Substitutions in a nanobody directed at an anti-sigma factor antagonist

The target was an anti-sigma factor antagonist from Bacillota, possibly a single domain of it: MPLTVKKQGEKLVASIRGDIDHHSALALRNAIDEAISRFRSKTLVLDFSEVTFMDSSGVGLVLGRYRNICAYGGELELRGLSLRHMKIMKLSGIEKIAKIKGGEENVKAAK

The starting binder was a nanobody: DVQLVESGGGLVQAGGSLRLSCAASGFTFTPIWEYWGRQAPGKGREWVSGIRVSSGATAYASSVKGRFTISRDNAKNTLYLQMNNLKPEDTALYYCVKIWVDDGDNPNEGTIVLYWGQGTQVTVSS

Computed backbone of the complex, before any changes:
Amino acid sequence: MPLTVKKQGEKLVASIRGDIDHHSALALRNAIDEAISRFRSKTLVLDFSEVTFMDSSGVGLVLGRYRNICAYGGELELRGLSLRHMKIMKLSGIEKIAKIKGGEENVKAAK
Amino acid sequence: DVQLVESGGGLVQAGGSLRLSCAASGFTFTPIWEYWGRQAPGKGREWVSGIRVSSGATAYASSVKGRFTISRDNAKNTLYLQMNNLKPEDTALYYCVKIWVDDGDNPNEGTIVLYWGQGTQVTVSS
């Protein structure tokens, strides 16, 4: 199952499994946006802990979800990024729009 | 556990027709979005057609518009793709994708889930 989106308290948690690429991104986008529309949680969490591969489609997935949740004042949080996937996000400026959790993101920002 | 099973593929001459089906095995919940994709030999996956279940609104890739019709049977919870006037370039593995809500006992605490089928082969000879 490549995605589940579940409300956990005040957060809506999208758990992504497997690859994020050109052909998976459309289905992931539609499923997460449906959950946003239904639950309108204050915080959307994108959990990358089980993502095996990610190209630039992952950046687009994050940016599009940021725009959607910002429309009603929500916040975006990223979890479980590997060091490699974090590098992709950082080069794209994602730290400026999303709170990144995983325990190590603040150390990298000190550079 | 849920599995999606596509059927109705096969070999057909150019100009012919096929009707694809996608059914789920296991327990099911309310579908939200359902669509067909395809993957031609040596090429990436392509979105073909989708339907939003609540409204019945449909959309098509320009390459198939006017020739293919997406529909579903709500009683059987089965997705269909009617493919008419088939061309050799329609040759591909066709797979369905379903986005569901698993709402259990509380609709406001439901889980959105995504499923993929393994596909059914369509081969169009000239």

The site comprised a helical face of the target, from S24 to F39, and the neighbouring strand from L3 to K7. In the binder's CDR3 loop, I112 and L114 made backbone hydrogen bonds with target V5 and L3, while CDR1, CDR2 and framework residues met the helical face. Numbering is sequential along each chain and follows no antibody scheme. All structures and effects on binding were computed, and none was measured.

The first mutant, W33Y, reduced predicted binding. In CDR1, W33 had only grazed target E34, which did little to explain the loss. The mutant could not be placed reliably, and the starting sequence remained the working design.

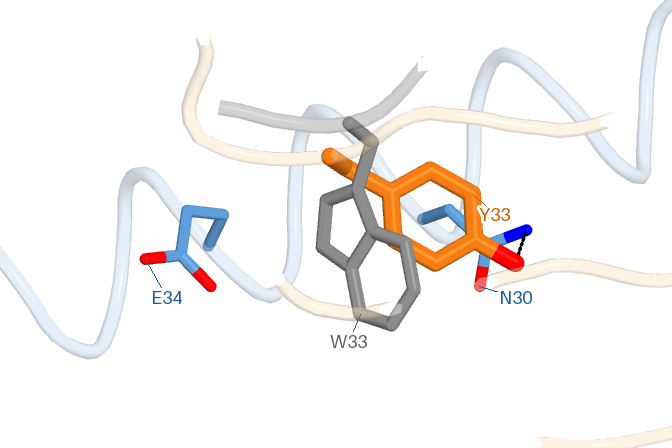
W33Y near target N30 and E34, with the old side chain gray, the new one orange and target residues blue. Dashes in these pictures mark polar contacts in a single prediction; the text follows the consensus of the predictions, so the two can differ.

Y35L with L114S made the modelled interaction much weaker. Binder Y35 had hydrogen-bonded to the backbone of target A27, and L114 had rested against target P2, L3 and A27. Losing either the tyrosine hydroxyl or the leucine's nonpolar bulk could have been responsible.

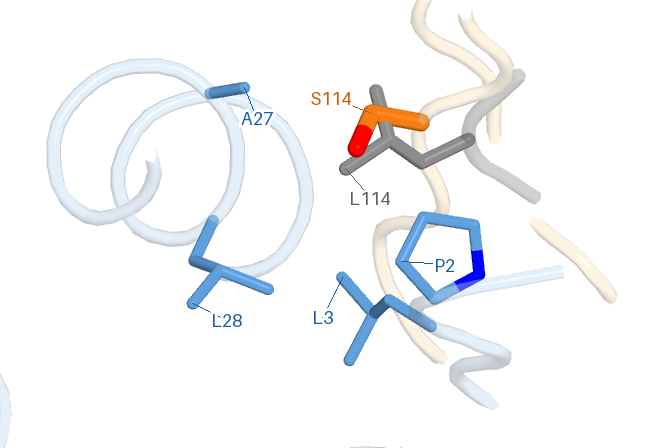
L114S laid onto the earlier design's pose, with target P2, L3, A27 and L28.

The mutant R52K, L114Y and Y115W came out far behind in the prediction. In CDR2, R52 had formed a salt bridge with target E34, while binder Y115 had lain against target M1. Lysine kept the charge with less reach, and both CDR3 side chains grew, but no dependable model showed which change mattered.

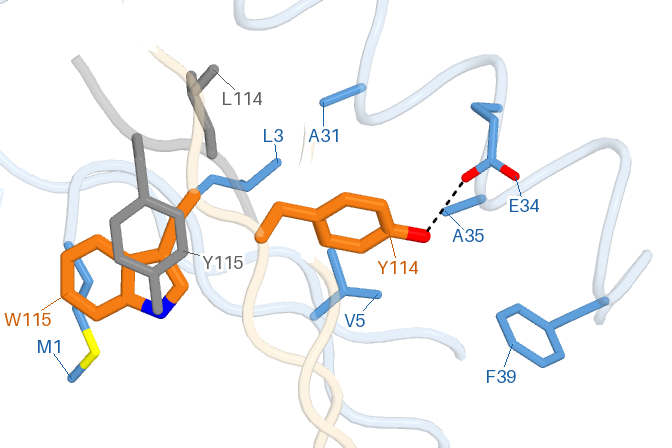
L114Y and Y115W with target residues including M1, L3, V5 and A31.

W33D was predicted to be strongly deleterious. It put a carboxylate in place of a large aromatic ring near target E34, so charge repulsion and lost nonpolar surface were both plausible causes.

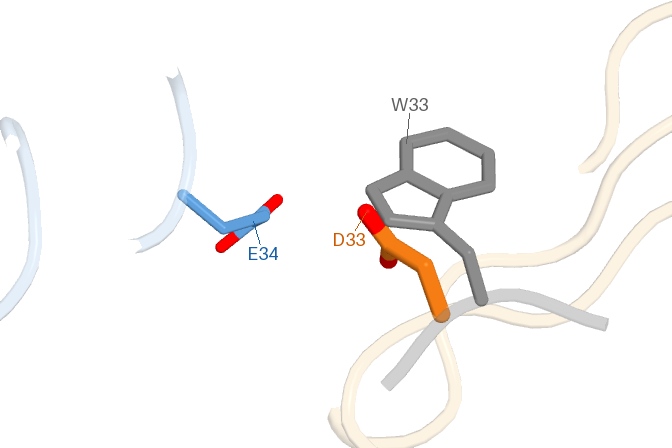
W33D beside target E34.

Together, N108Y and T111W reduced predicted binding. In CDR3, N108 had brushed target K7 and F39, and T111 had sat against target T4. Aromatic rings may have been too bulky beside the strand, although their placement was uncertain.

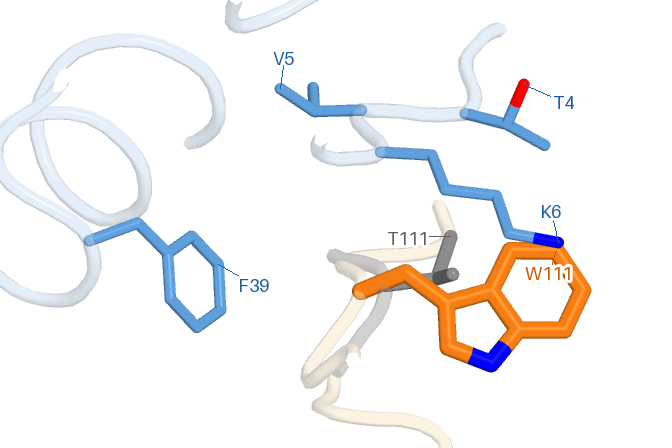
T111W with target T4, V5, K6 and F39.

With I112L, the modelled interaction got weaker. Binder I112 had fitted between V5 on the target strand and A31 and A35 on the helix. Leucine has the same size but branches differently, which suggested that shape mattered here.

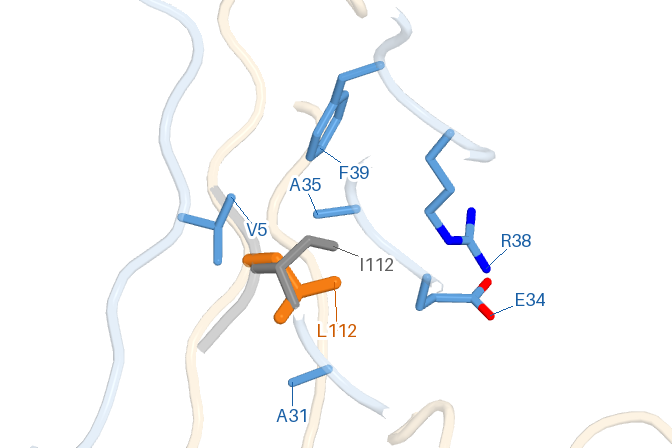
I112L among target V5, A31, E34, A35, R38 and F39.

The pair V101D and V113L came out behind in the prediction. These CDR3 valines had contacted target R38 and M1, respectively. An aspartate might have paired with the arginine, but no reliable structure emerged to support that idea.

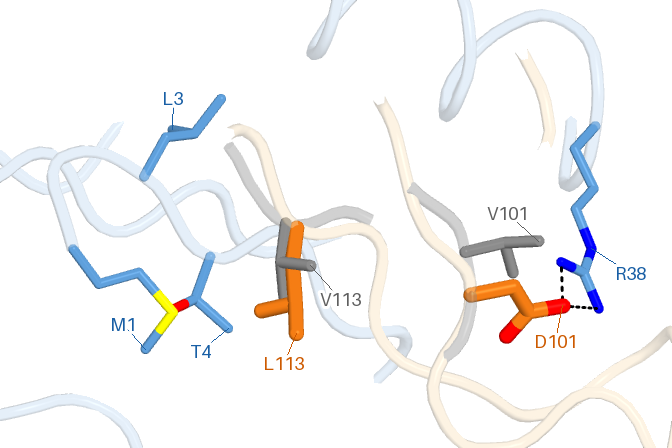
V113L and V101D with target M1, L3, T4 and R38.

T30R with T111Q improved predicted binding, and both entered the working design. Binder Q111 lay against target K6, whereas the shorter threonine had met T4. In CDR1, T30 had made no lasting contact, and R30 sat near the like charge of target R38. The glutamine contact offered the easier explanation, but neither substitution was tested alone.

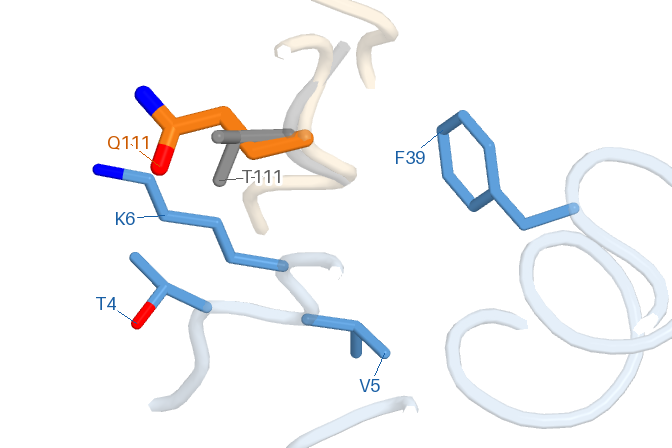
T111Q with target T4, V5, K6 and F39.

G110Q with L114W greatly reduced predicted binding. Binder G110 had skimmed target V5 to K7 and F39, and L114 had lain between strand and helix. Adding a side chain at the first position or enlarging the second may have disturbed the backbone pairing.

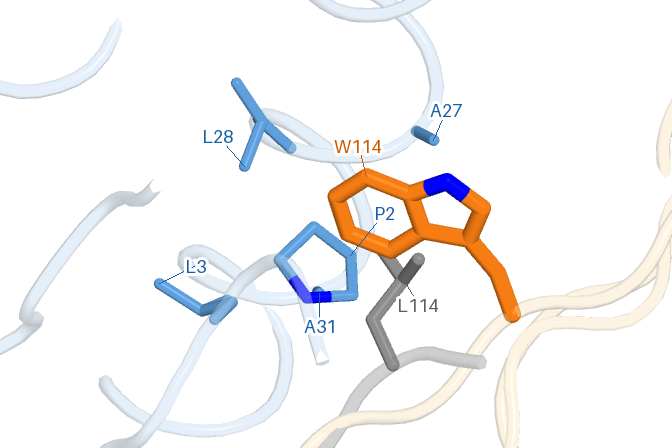
L114W among target P2, L3, A27, L28 and A31.

Combining I32Y, W33Y and I112E was predicted to be strongly deleterious. Binder I32 had contacted target E34, with W33 lightly touching N30 and E34. Placing a charge among target V5, A31 and A35 was a likely cost of I112E, though the CDR1 substitutions may have contributed.

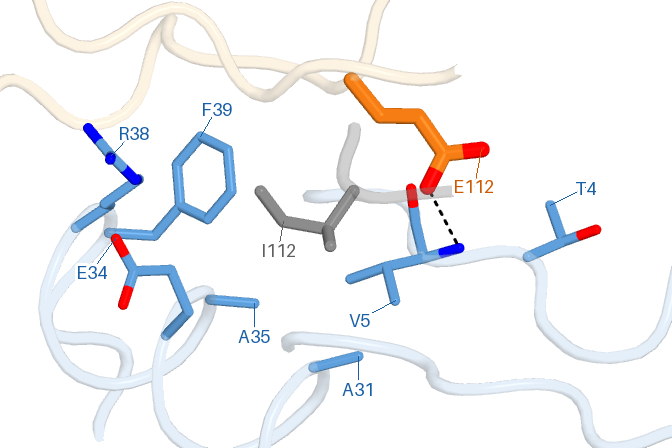
I112E with target residues including V5, A31, E34 and A35.

The modelled interaction became much weaker with R52H and I112M. Histidine, shorter and mostly uncharged, would be unlikely to preserve the salt bridge to target E34, and methionine removed the branching beside target V5. No trustworthy pose was available to separate these effects.

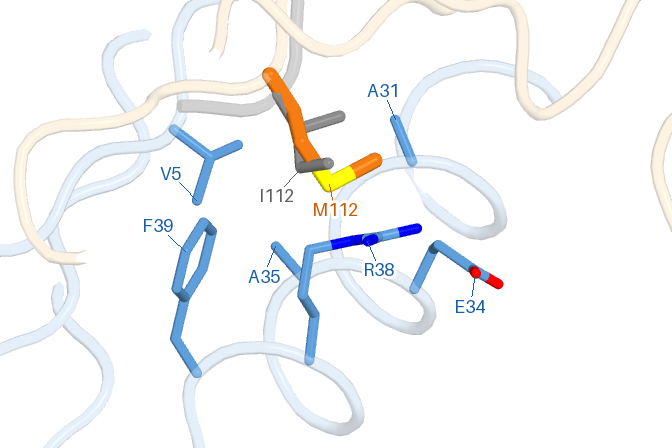
I112M among target V5, A31, E34, A35, R38 and F39.

The mutant R30K, I32L and I99L came out behind in the prediction. Binder K30 made no steady contact, and L32 met target R38 instead of E34. In CDR3, position 99 shifted from target N30 and A31 to A31 and E34. Elsewhere, binder I112 lost target A31, and framework R45 and Y95 lost a salt bridge to target D21 and a hydrogen bond to target H23. These conservative substitutions thus appeared to have effects well beyond their neighbours.

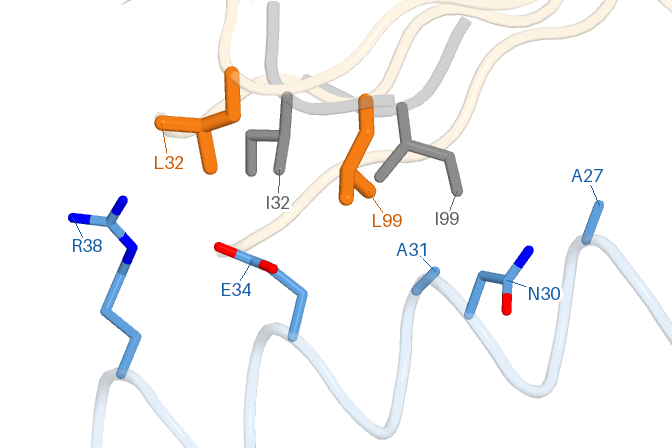
I99L and I32L with target A27, N30, A31, E34 and R38.

On its own, I112M sharply reduced predicted binding. The complex could not be modelled with confidence, but in this background the flexible methionine apparently replaced isoleucine poorly against target V5, A31 and A35.

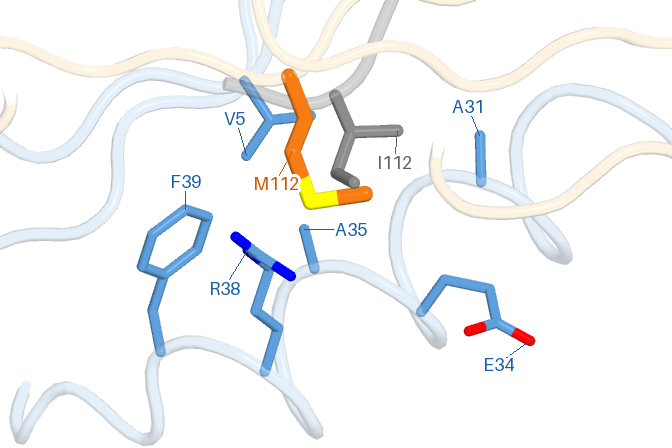
I112M with target V5, A31, E34, A35, R38 and F39.

W33Y, now in the presence of R30 and Q111, left predicted binding essentially unchanged and was not kept. The tyrosine gave up light contacts with target N30 and E34. Gains elsewhere, including binder V97 against target A27, may have offset losses such as binder W47 against target L26.

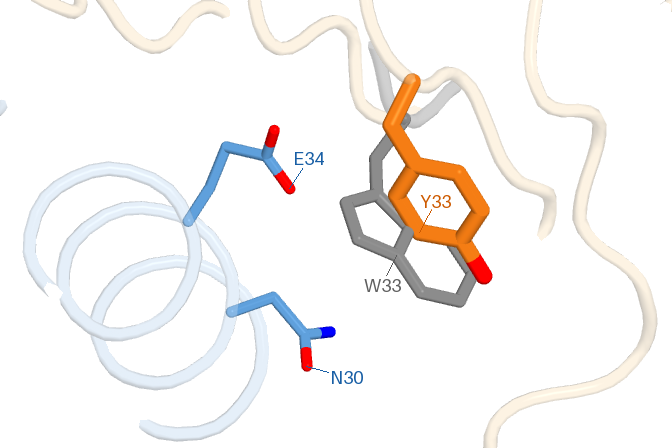
W33Y near target N30 and E34.

Combining S54D, I99L and I112M was predicted to be beneficial, and all three joined the working design. Binder M112 kept the backbone hydrogen bond to target V5, while its side chain lay against E34, A35 and F39. Binder L99 met target A31 and E34, and W33 gained contact with A31. Position 54, in CDR2, had no steady contact before or after, and the framework links from R45 to target D21 and Y95 to target H23 were lost. Because I112M alone had been deleterious in the prediction, its effect evidently depended on its partners, perhaps through joint repacking with L99.

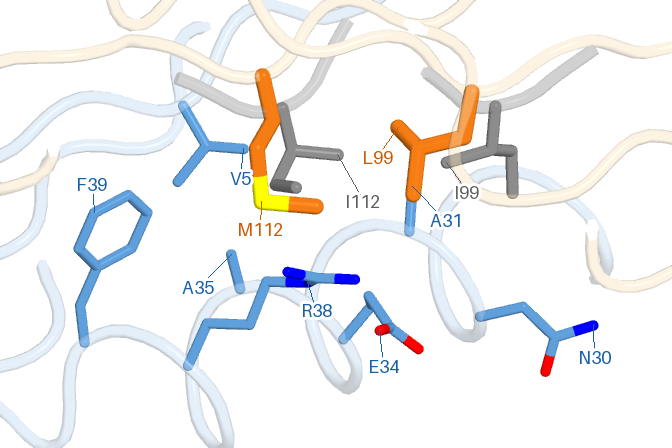
I112M and I99L with target V5, N30, A31, E34, A35, R38 and F39.

In this new background, W33Y made the modelled interaction much weaker. Binder W33 now rested against target N30 and A31, whereas Y33 held no steady contact. The larger ring had apparently become an important part of the interface.

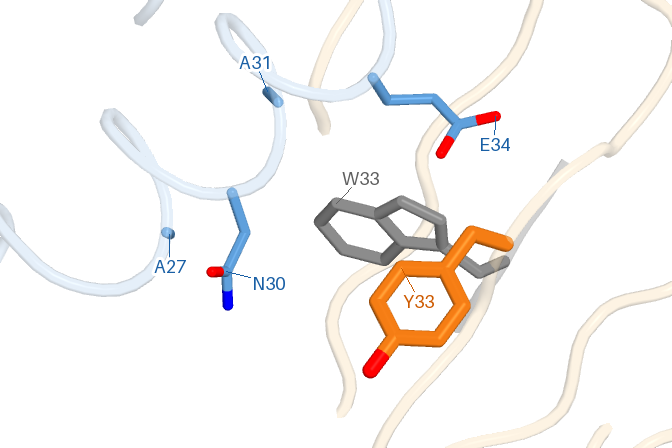
W33Y with target A27, N30, A31 and E34.

Y115G improved predicted binding and was carried into the working design. The tyrosine had lain against target M1, whereas glycine only grazed M1 and P2. Binder V2 now met M1, and G110 gained a backbone hydrogen bond with target K7, although L114 lost target P2. Removing the ring may have let CDR3 pair more fully with the strand.

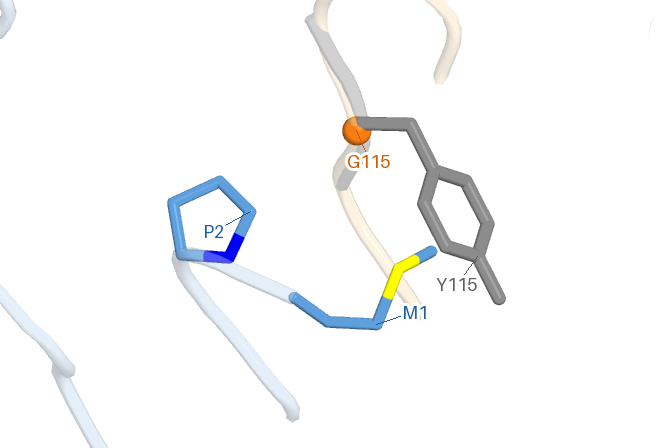
Y115G beside target M1 and P2.

The best design carried T30R, S54D, I99L, T111Q, I112M and Y115G. It came out far ahead of the start in the prediction, with a confidently modelled interface.

Its sequence was: DVQLVESGGGLVQAGGSLRLSCAASGFTFRPIWEYWGRQAPGKGREWVSGIRVDSGATAYASSVKGRFTISRDNAKNTLYLQMNNLKPEDTALYYCVKLWVDDGDNPNEGQMVLGWGQGTQVTVSS

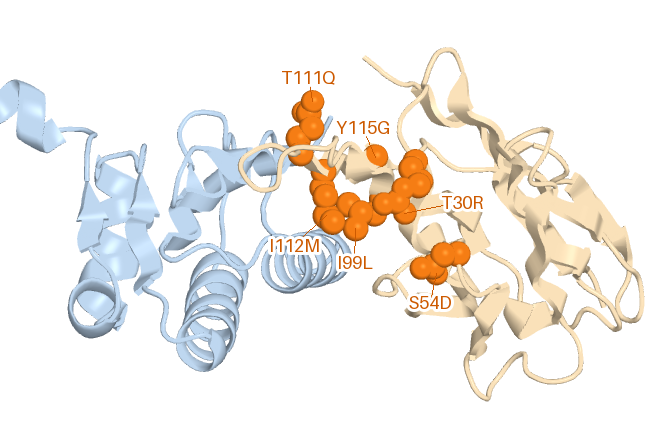
The final complex, with the target pale blue, the binder pale orange and side chains that differ from the start as orange spheres.

The predictions favored a binder whose CDR3 backbone paired with the target strand, joining G110, M112 and L114 to target K7, V5 and L3. They also favored nonpolar side chains against the helix: leucine at 114, tryptophan at 33, and methionine at 112 when accompanied by L99 and D54. Binder I32 and the positively charged R52 engaged target E34, while framework R45, W47 and W116 covered the region from target H23 to A27. Glycine was preferred to tyrosine at 115, and Q111 was favored together with R30.

The predictions disfavored aspartate at binder position 33, and tyrosine there never helped. Mutants that replaced L114 or R52, or put a charge at 112, all fell far behind, although each carried other substitutions. Even conservative replacements at 33 and 112 depended on the surrounding sequence, so their predicted effects could not safely be transferred from one design to another.